A minibinder for an archaeal TPP-binding domain

The surface this binder covers is built from two helical stretches of the target, edged by strands and loops. The target is an archaeal protein containing the N-terminal TPP-binding domain of thiamine pyrophosphate enzymes. All structures and outcomes here are computed, and none has been confirmed by experiment.

Target sequence: MNKLDLTDYDIIVGVPCSKFKNILDYSNCIIVTREDEGVALAVGAYLSGKKPLVFVQSSGFMNTLDILTSLCKPYGIKIPLLISLRTKPEHHEFCGMITEDLLKLLRLVEGKDYFLVRE

Starting binder: MKKVKFTPEEISRLVRLVKKLQREERRERKSGKSKGPFSSPESRKKLRRDFLQVFGKIFDKKFN

Modelled complex:
Amino acid sequence: MNKLDLTDYDIIVGVPCSKFKNILDYSNCIIVTREDEGVALAVGAYLSGKKPLVFVQSSGFMNTLDILTSLCKPYGIKIPLLISLRTKPEHHEFCGMITEDLLKLLRLVEGKDYFLVRE
Amino acid sequence: MKKVKFTPEEISRLVRLVKKLQREERRERKSGKSKGPFSSPESRKKLRRDFLQVFGKIFDKKFN
Repeated sequence: MNKLDLTDYDIIVGVPCSKFKNILDYSNCIIVTREDEGVALAVGAYLSGKKPLVFVQSSGFMNTLDILTSLCKPYGIKIPLLISLRTKPEHHEFCGMITEDLLKLLRLVEGKDYFLVRE
Repeated sequence: MKKVKFTPEEISRLVRLVKKLQREERRERKSGKSKGPFSSPESRKKLRRDFLQVFGKIFDKKFN
């Protein structure tokens, strides 16, 4: 239940990151230019009864917060996230910590609502 | 895993409509038509119905 299984998802969409290369086959994914656009497409899939997965790096997760808090949360729309965290060099450590704190504030559960790729 | 492809134009159209729904929700909340931190059960049902009327066929074609 708490492990990522890509076969569980009808559509996988997002913005590439080098940390996803050994996890995702991009030929089976939809690549978008902005992270919030990926979430918007996933919302459409969710509303149509399909199970989406959205992949972003932690800085790109910040770009999704507007749609997550002003559309997804109010309507109970649950979009699973695959998030890559950077911890190197040390200026990226702060971004990684903020990402995990925000996920806790949004009441999202690791292994259910999101999955992390750590360094 | 199913291979599903969308053209850039299909993606752009879907994103624009979802963003329009987001703006309409904000407007309704600001005007007092939506009265809580979350949309009413009726608003959620309407959102799903309206979306499926416009986009259900596109997604059905892509997945079927």

The binder has 64 residues, with two helices joined by a loop. Its first helix lies against target Glu37, Ala40 and Leu41 and reaches Ser70 and Leu71. The loop meets target Pro74 and Tyr75, and the second helix crosses target Gly44, Ala45, Leu47 and Ser48. Substitutions are always in the binder, and each mutant is compared with the parent, the best design so far.

We begin with Lys19Arg, Arg44Gln, Gly56Tyr and Phe59Met together. In the parent, Lys19 forms a salt bridge with target Asp36, Arg44 rests on target Tyr75, Gly56 grazes target Ser48, and Phe59 covers target Gly44, Ala45 and Ser48. Predicted affinity falls. The mutant has no reliable placement on the target, and the loss cannot be assigned to any one substitution.

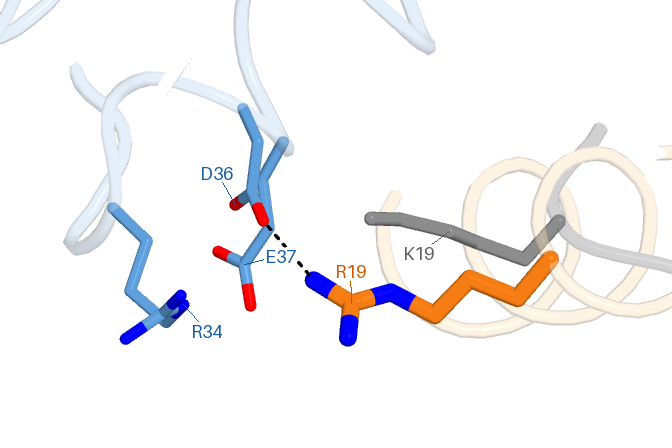
Lys19Arg near target Arg34, Asp36 and Glu37, with the old side chain gray, the new one orange and target residues blue. Dashes in these pictures mark polar contacts in a single prediction; a bond that most other predictions lack is treated as absent in the text.

Phe59Tyr adds a hydroxyl to the ring lying on target Gly44, Ala45 and Ser48. This is predicted to weaken binding, and the binding geometry becomes uncertain. Small target residues let a ring come close to the helix backbone, perhaps leaving little room for an extra polar group.

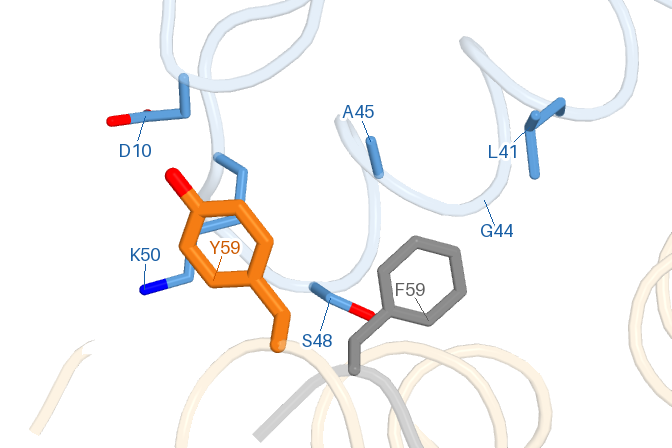
Phe59Tyr, overlaid on the parent's pose, with target Leu41, Gly44, Ala45 and Ser48.

Arg44Val puts a short, branched side chain in place of the arginine resting on target Tyr75. Predicted affinity is about the same, and the parent stays. Valine only brushes the tyrosine, which suggests that the arginine's length and charge add little in this design.

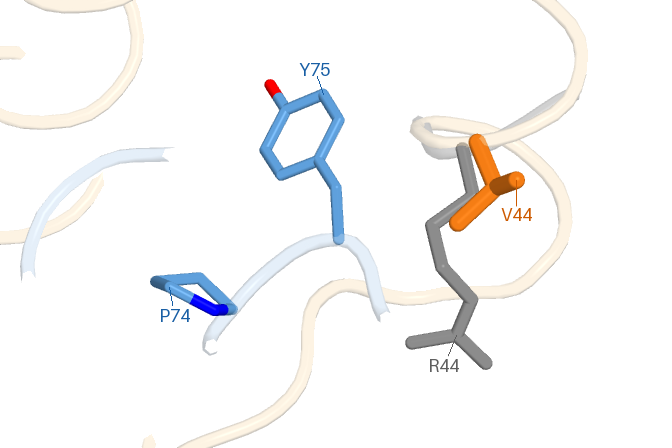
Arg44Val beside target Pro74 and Tyr75.

Gln22Ile replaces a residue that hydrogen bonds to target Ser70 and the backbone of target Asp66 while touching target Leu71. The substitution is predicted to be harmless, but brings no clear gain and is not kept. Isoleucine sits against target Ile67 and Leu71, so nonpolar contact may compensate for the lost hydrogen bonds.

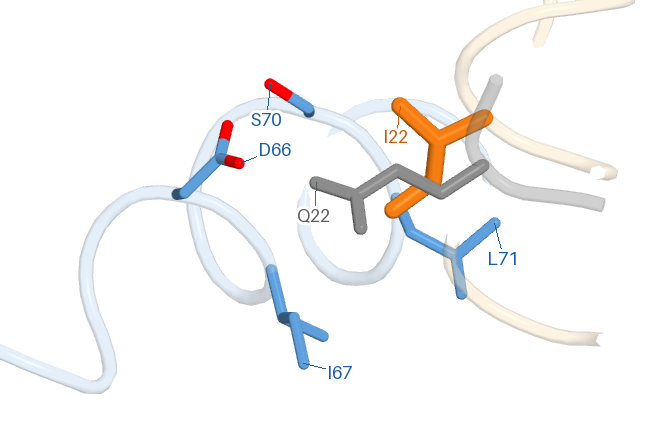
Gln22Ile among target Asp66, Ile67, Ser70 and Leu71.

Phe59Lys exchanges the ring over target Gly44, Ala45 and Ser48 for a flexible, charged chain. The mutant is predicted to bind more weakly, and its position on the target is unresolved. Lysine probably covers this flat patch poorly, and burying its charge would be costly.

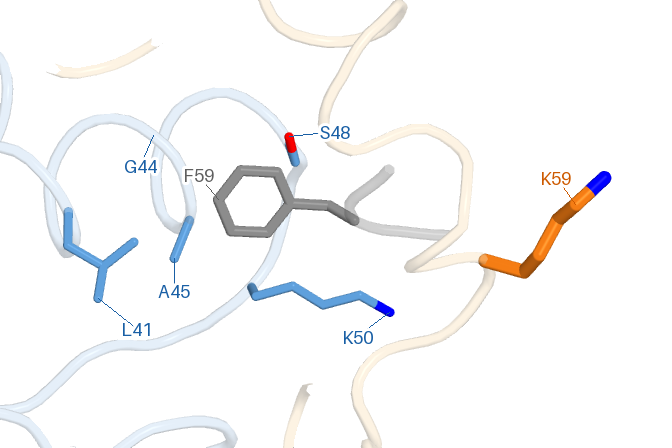
Phe59Lys, overlaid on the parent's pose, with target Gly44, Ala45, Ser48 and Lys50.

Phe59Ala trims the same ring to a methyl group over target Gly44, Ala45 and Ser48. Predicted affinity drops, with no dependable bound arrangement. Since alanine adds neither charge nor bulk, the loss suggests that the ring itself contributes.

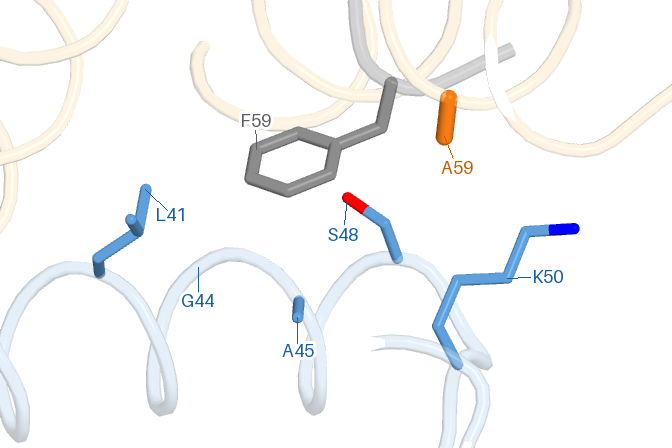
Phe59Ala facing target Leu41, Gly44, Ala45 and Ser48.

Phe51Met changes another ring of the second helix, this one against target Gly44 and Leu47. Predicted binding is essentially unchanged, and the parent is retained. Methionine makes only glancing contact with target Leu47, and binder Arg48 loses its hydrogen bond to that residue's backbone. The contacts do not explain why these losses cost so little.

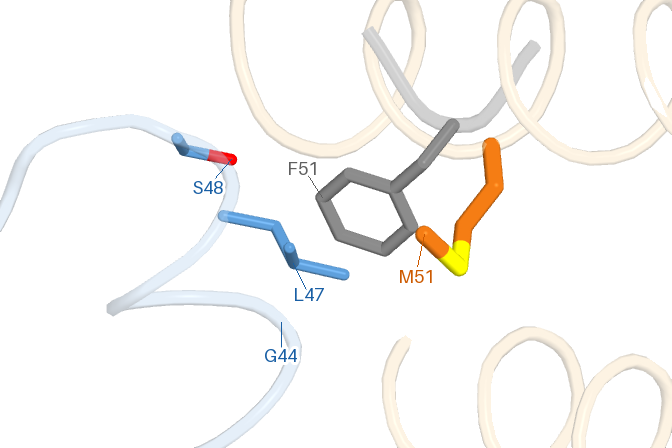
Phe51Met near target Gly44, Leu47 and Ser48.

The next mutant combines Val4Asn, Val18Ile, Lys19Tyr and Phe55Thr. Val4 lightly touches target Asp10 and Ile30, Val18 sits on target Ala40 and Val43, Lys19 pairs with target Asp36, and Phe55 skims target Ser48. The set is predicted to be harmful and yields no trustworthy model of the complex. Removing a charge and two nonpolar side chains could matter, but the effects cannot be separated.

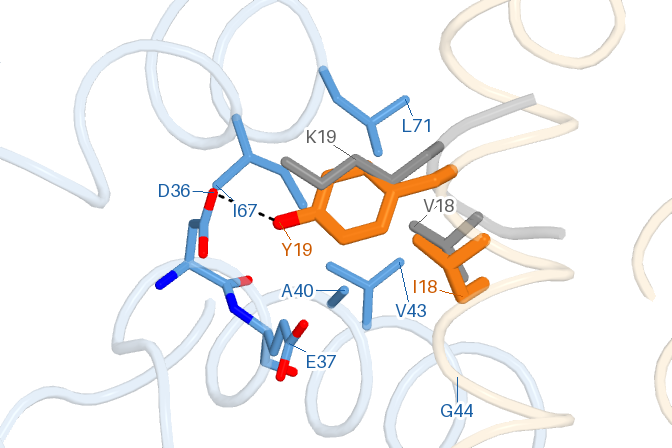
Val18Ile and Lys19Tyr near target Asp36, Glu37, Ala40 and Val43.

Now consider Val18Ile, Phe38Leu, Ser39Asn and Arg48Gln. Val18 contacts target Ala40 and Val43, and Phe38 lies on target Pro74. Ser39 touches target Tyr75 and shares a backbone hydrogen bond with Pro74, while Arg48 bonds to the backbone of target Leu47. Predicted affinity rises sharply, and this mutant becomes the parent.

Ile18 lightly touches target Ala40, Val43, Leu47 and Leu71, and Leu38 reaches both Pro74 and Tyr75. Asn39 preserves the serine's contacts, and Gln48 keeps its hydrogen bond while also leaning on target Leu47. Elsewhere, binder Ser43 meets Tyr75, Arg44 bonds to the Tyr75 backbone, and Gln22 bonds to the backbone of target Ser70. Binder Glu25 draws back from Tyr75, and Arg26 loses its salt bridge with target Asp66. A better fit around Pro74 and Tyr75 plausibly underlies the gain, though no single substitution can take the credit.

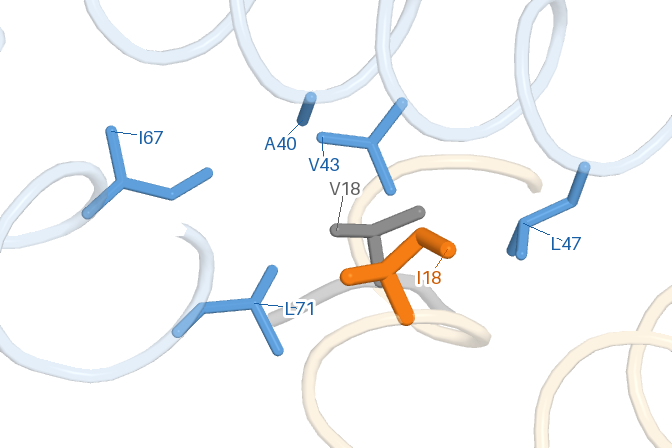
Val18Ile among target Ala40, Val43, Leu47, Ile67 and Leu71.

Phe59Tyr is tried on the new parent, where the phenylalanine still covers target Gly44, Ala45 and Ser48. It is predicted to weaken binding greatly. Tyrosine keeps those contacts and adds a hydrogen bond to the backbone of target Leu41, so the contacts alone do not account for the loss. The new bond may fail to repay the cost of crowding or of stripping water from the hydroxyl.

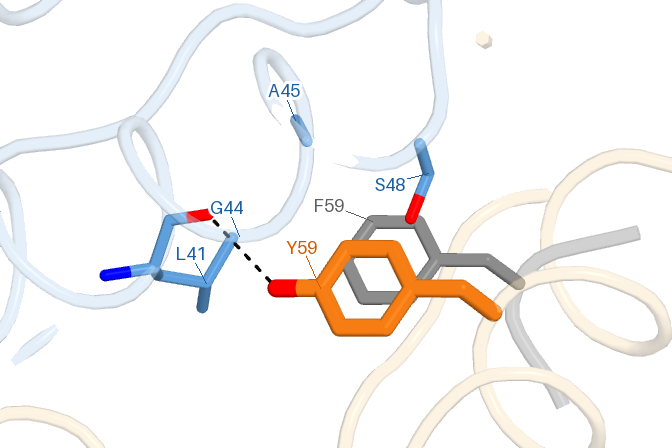
Phe59Tyr against target Leu41, Gly44, Ala45 and Ser48.

Leu14Gln, Gln22Lys, Gln48Phe and Phe59Leu come as a group. Leu14 rests on target Leu41, and Gln22 contacts target Ser70 and Leu71. Gln48 bonds to the backbone of target Leu47, and Phe59 occupies its patch over target Gly44, Ala45 and Ser48. Predicted affinity falls steeply, and no convincing pose emerges. Losing the Phe59 ring fits the earlier results, but the other substitutions also remove a nonpolar contact and alter two hydrogen-bonding side chains.

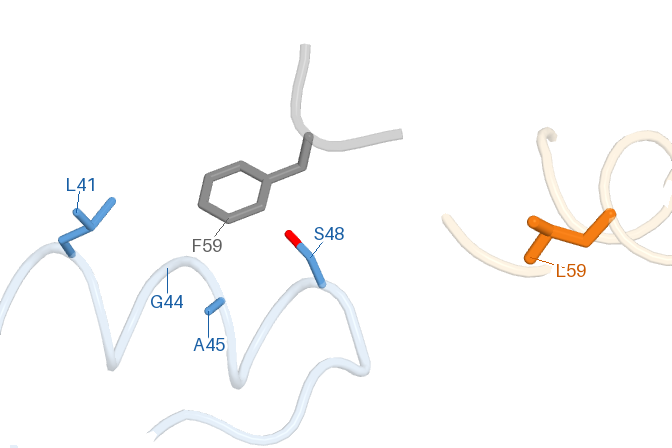
Phe59Leu, overlaid on the parent's pose, with target Leu41, Gly44, Ala45 and Ser48.

Another mutant carries Glu25Ile, Arg44Gln, Leu52Phe and Phe63Leu. Glu25 grazes target Tyr75, while Arg44 lies against it and bonds to its backbone. Leu52 touches target Ser48, and Phe63 meets target Asp10, Ile11 and Lys50. The combination is predicted to be very harmful.

Ile25 now rests on Tyr75, Gln44 retains only the hydrogen bond, Phe52 has no lasting contact, and Leu63 touches target Ile11, Ala45 and Lys50. Binder Asn64 gains a hydrogen bond to Lys50, but Gln22 loses its bond to the Ser70 backbone and Ser43 leaves Tyr75. The loss may reflect a second helix that sits less well, with no one substitution clearly responsible.

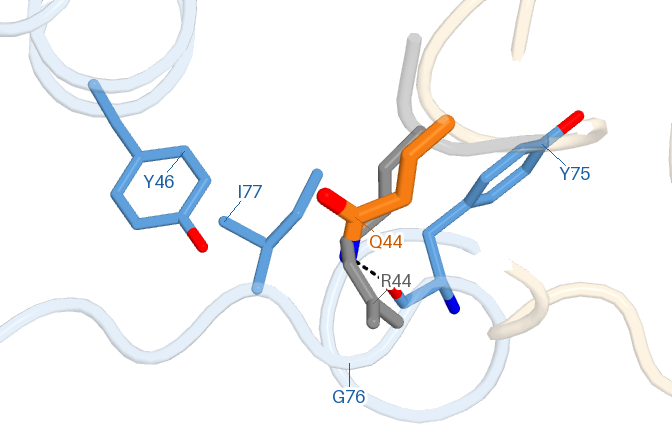
Arg44Gln near target Tyr46, Tyr75, Gly76 and Ile77.

Ser43Met enlarges a small residue that touches target Tyr75. Predicted affinity drops a long way. Methionine still touches the tyrosine, so the contacts offer no explanation. One possibility is that only a small side chain lets the second helix settle closely here.

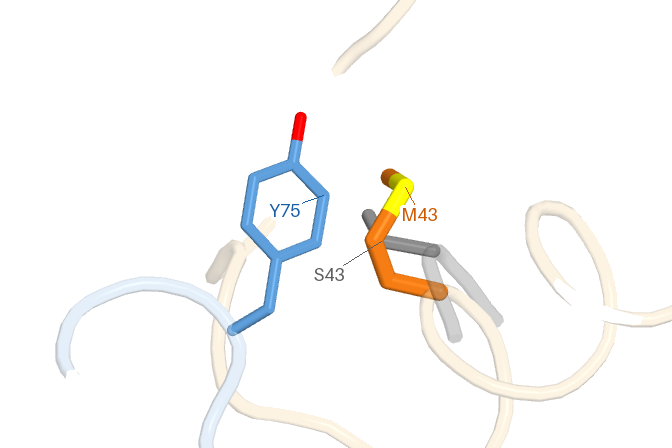
Ser43Met beside target Tyr75.

Leu47Phe alters the binder leucine that lies against the target's own Leu47 and Tyr75. The substitution is predicted to weaken binding severely. Phenylalanine holds no steady contact with the target, although binder Glu25 gains a hydrogen bond to Tyr75. The rigid ring probably cannot fit the space that the branched leucine fills.

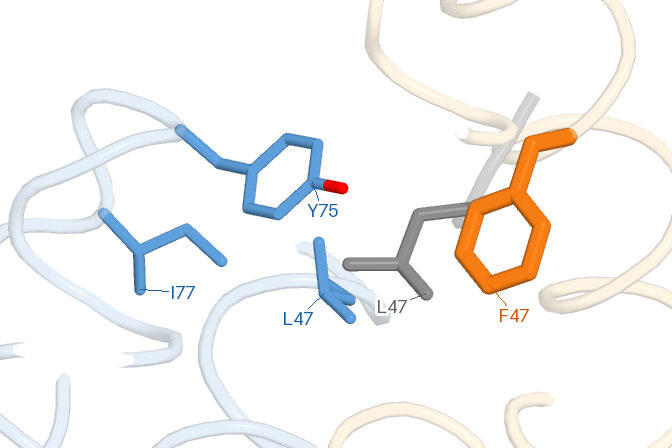
Binder Leu47Phe with target Leu47, Tyr75 and Ile77.

Lys19Arg is now made alone, in a parent whose Lys19 has no persistent target contact. It is predicted to strengthen binding, and the mutant becomes the parent. Arg19 forms a salt bridge with target Asp66 and lies against target Ile67, probably helped by its longer reach and broad guanidinium group. The same substitution appeared in the first mutant, a reminder that a harmful combination says little about each member.

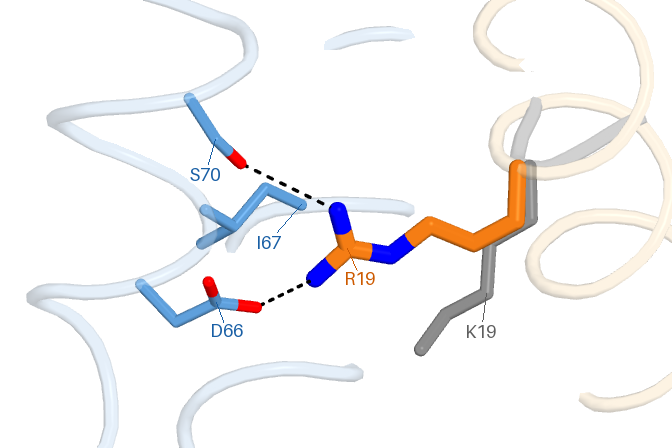
Lys19Arg near target Asp66, Ile67 and Ser70.

Arg19Asn, Glu25Gln, Leu47Gln and Gln48Ile are introduced together. Arg19 contacts target Asp66 and Ile67, and Glu25 brushes target Tyr75. Binder Leu47 sits against target Leu47 and Tyr75, and Gln48 bonds to the target Leu47 backbone. Predicted affinity falls heavily, leaving the binding mode undefined. The set removes a charge partner, a nonpolar contact and a hydrogen-bond donor, any of which could contribute.

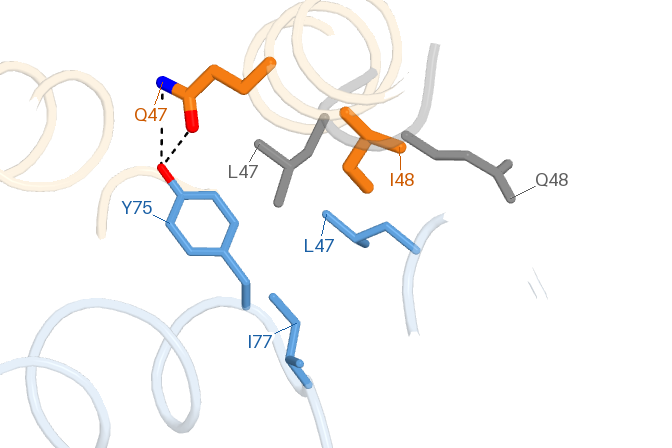
Binder Leu47Gln and Gln48Ile near target Leu47, Tyr75 and Ile77.

Take next Val4Met, Leu14Met, Asn39Asp and Phe63Tyr. Val4 skims target Asp10 and Ile30, and Leu14 covers target Ala40 and Leu41. Asn39 contacts target Pro74 and Tyr75, and Phe63 meets target Asp10, Ile11 and Lys50. This mutant is predicted to bind far more weakly. Met14 and Asp39 keep their contacts, Met4 has no stable partner, Tyr63 loses Lys50, and binder Ile18 settles onto target Val43. These modest shifts do not explain so large a loss, though the new charge or hydroxyl may be poorly accommodated.

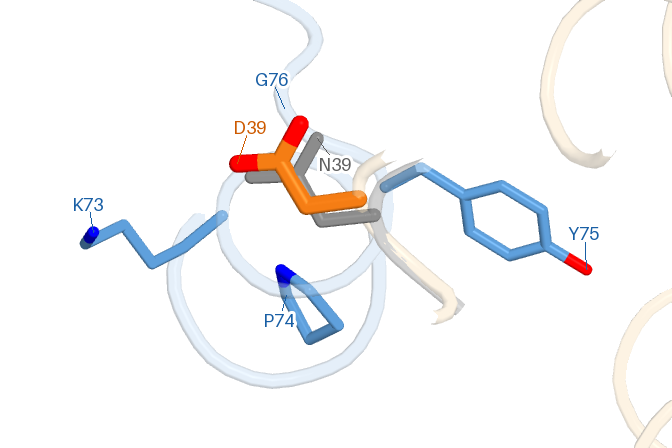
Asn39Asp beside target Lys73, Pro74, Tyr75 and Gly76.

The best design overall carries Val18Ile, Lys19Arg, Phe38Leu, Ser39Asn and Arg48Gln. It is predicted to bind far more strongly than the starting binder, and its interface is modelled with confidence.

Final binder: MKKVKFTPEEISRLVRLIRKLQREERRERKSGKSKGPLNSPESRKKLQRDFLQVFGKIFDKKFN

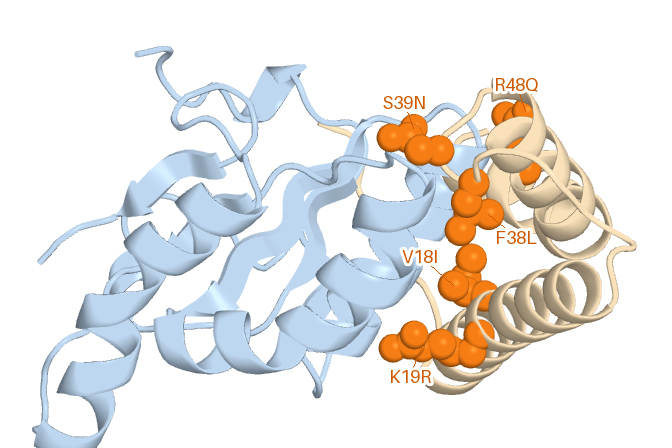
The whole final complex, with the target pale blue, the binder pale orange and side chains that differ from the start as orange spheres.

For this target, the predictions favor phenylalanine at binder position 59, over target Gly44, Ala45 and Ser48, and leucine at binder position 47, against target Leu47 and Tyr75. They favor serine at 43 beside Tyr75 and arginine at 19 to pair with target Asp66. Ile18, Leu38, Asn39 and Gln48 are favored as a set, which offers nonpolar contact and hydrogen bonds to the backbone of target Pro74 and Leu47. Binder Leu14 and Phe63 add nonpolar contacts, although neither is tested alone.

Binder positions 22, 44 and 51 each tolerate a nonpolar replacement, at least in the starting design. The predictions argue against a hydroxyl, a positive charge or a much smaller side chain at 59, a long side chain at 43, and an aromatic ring at 47.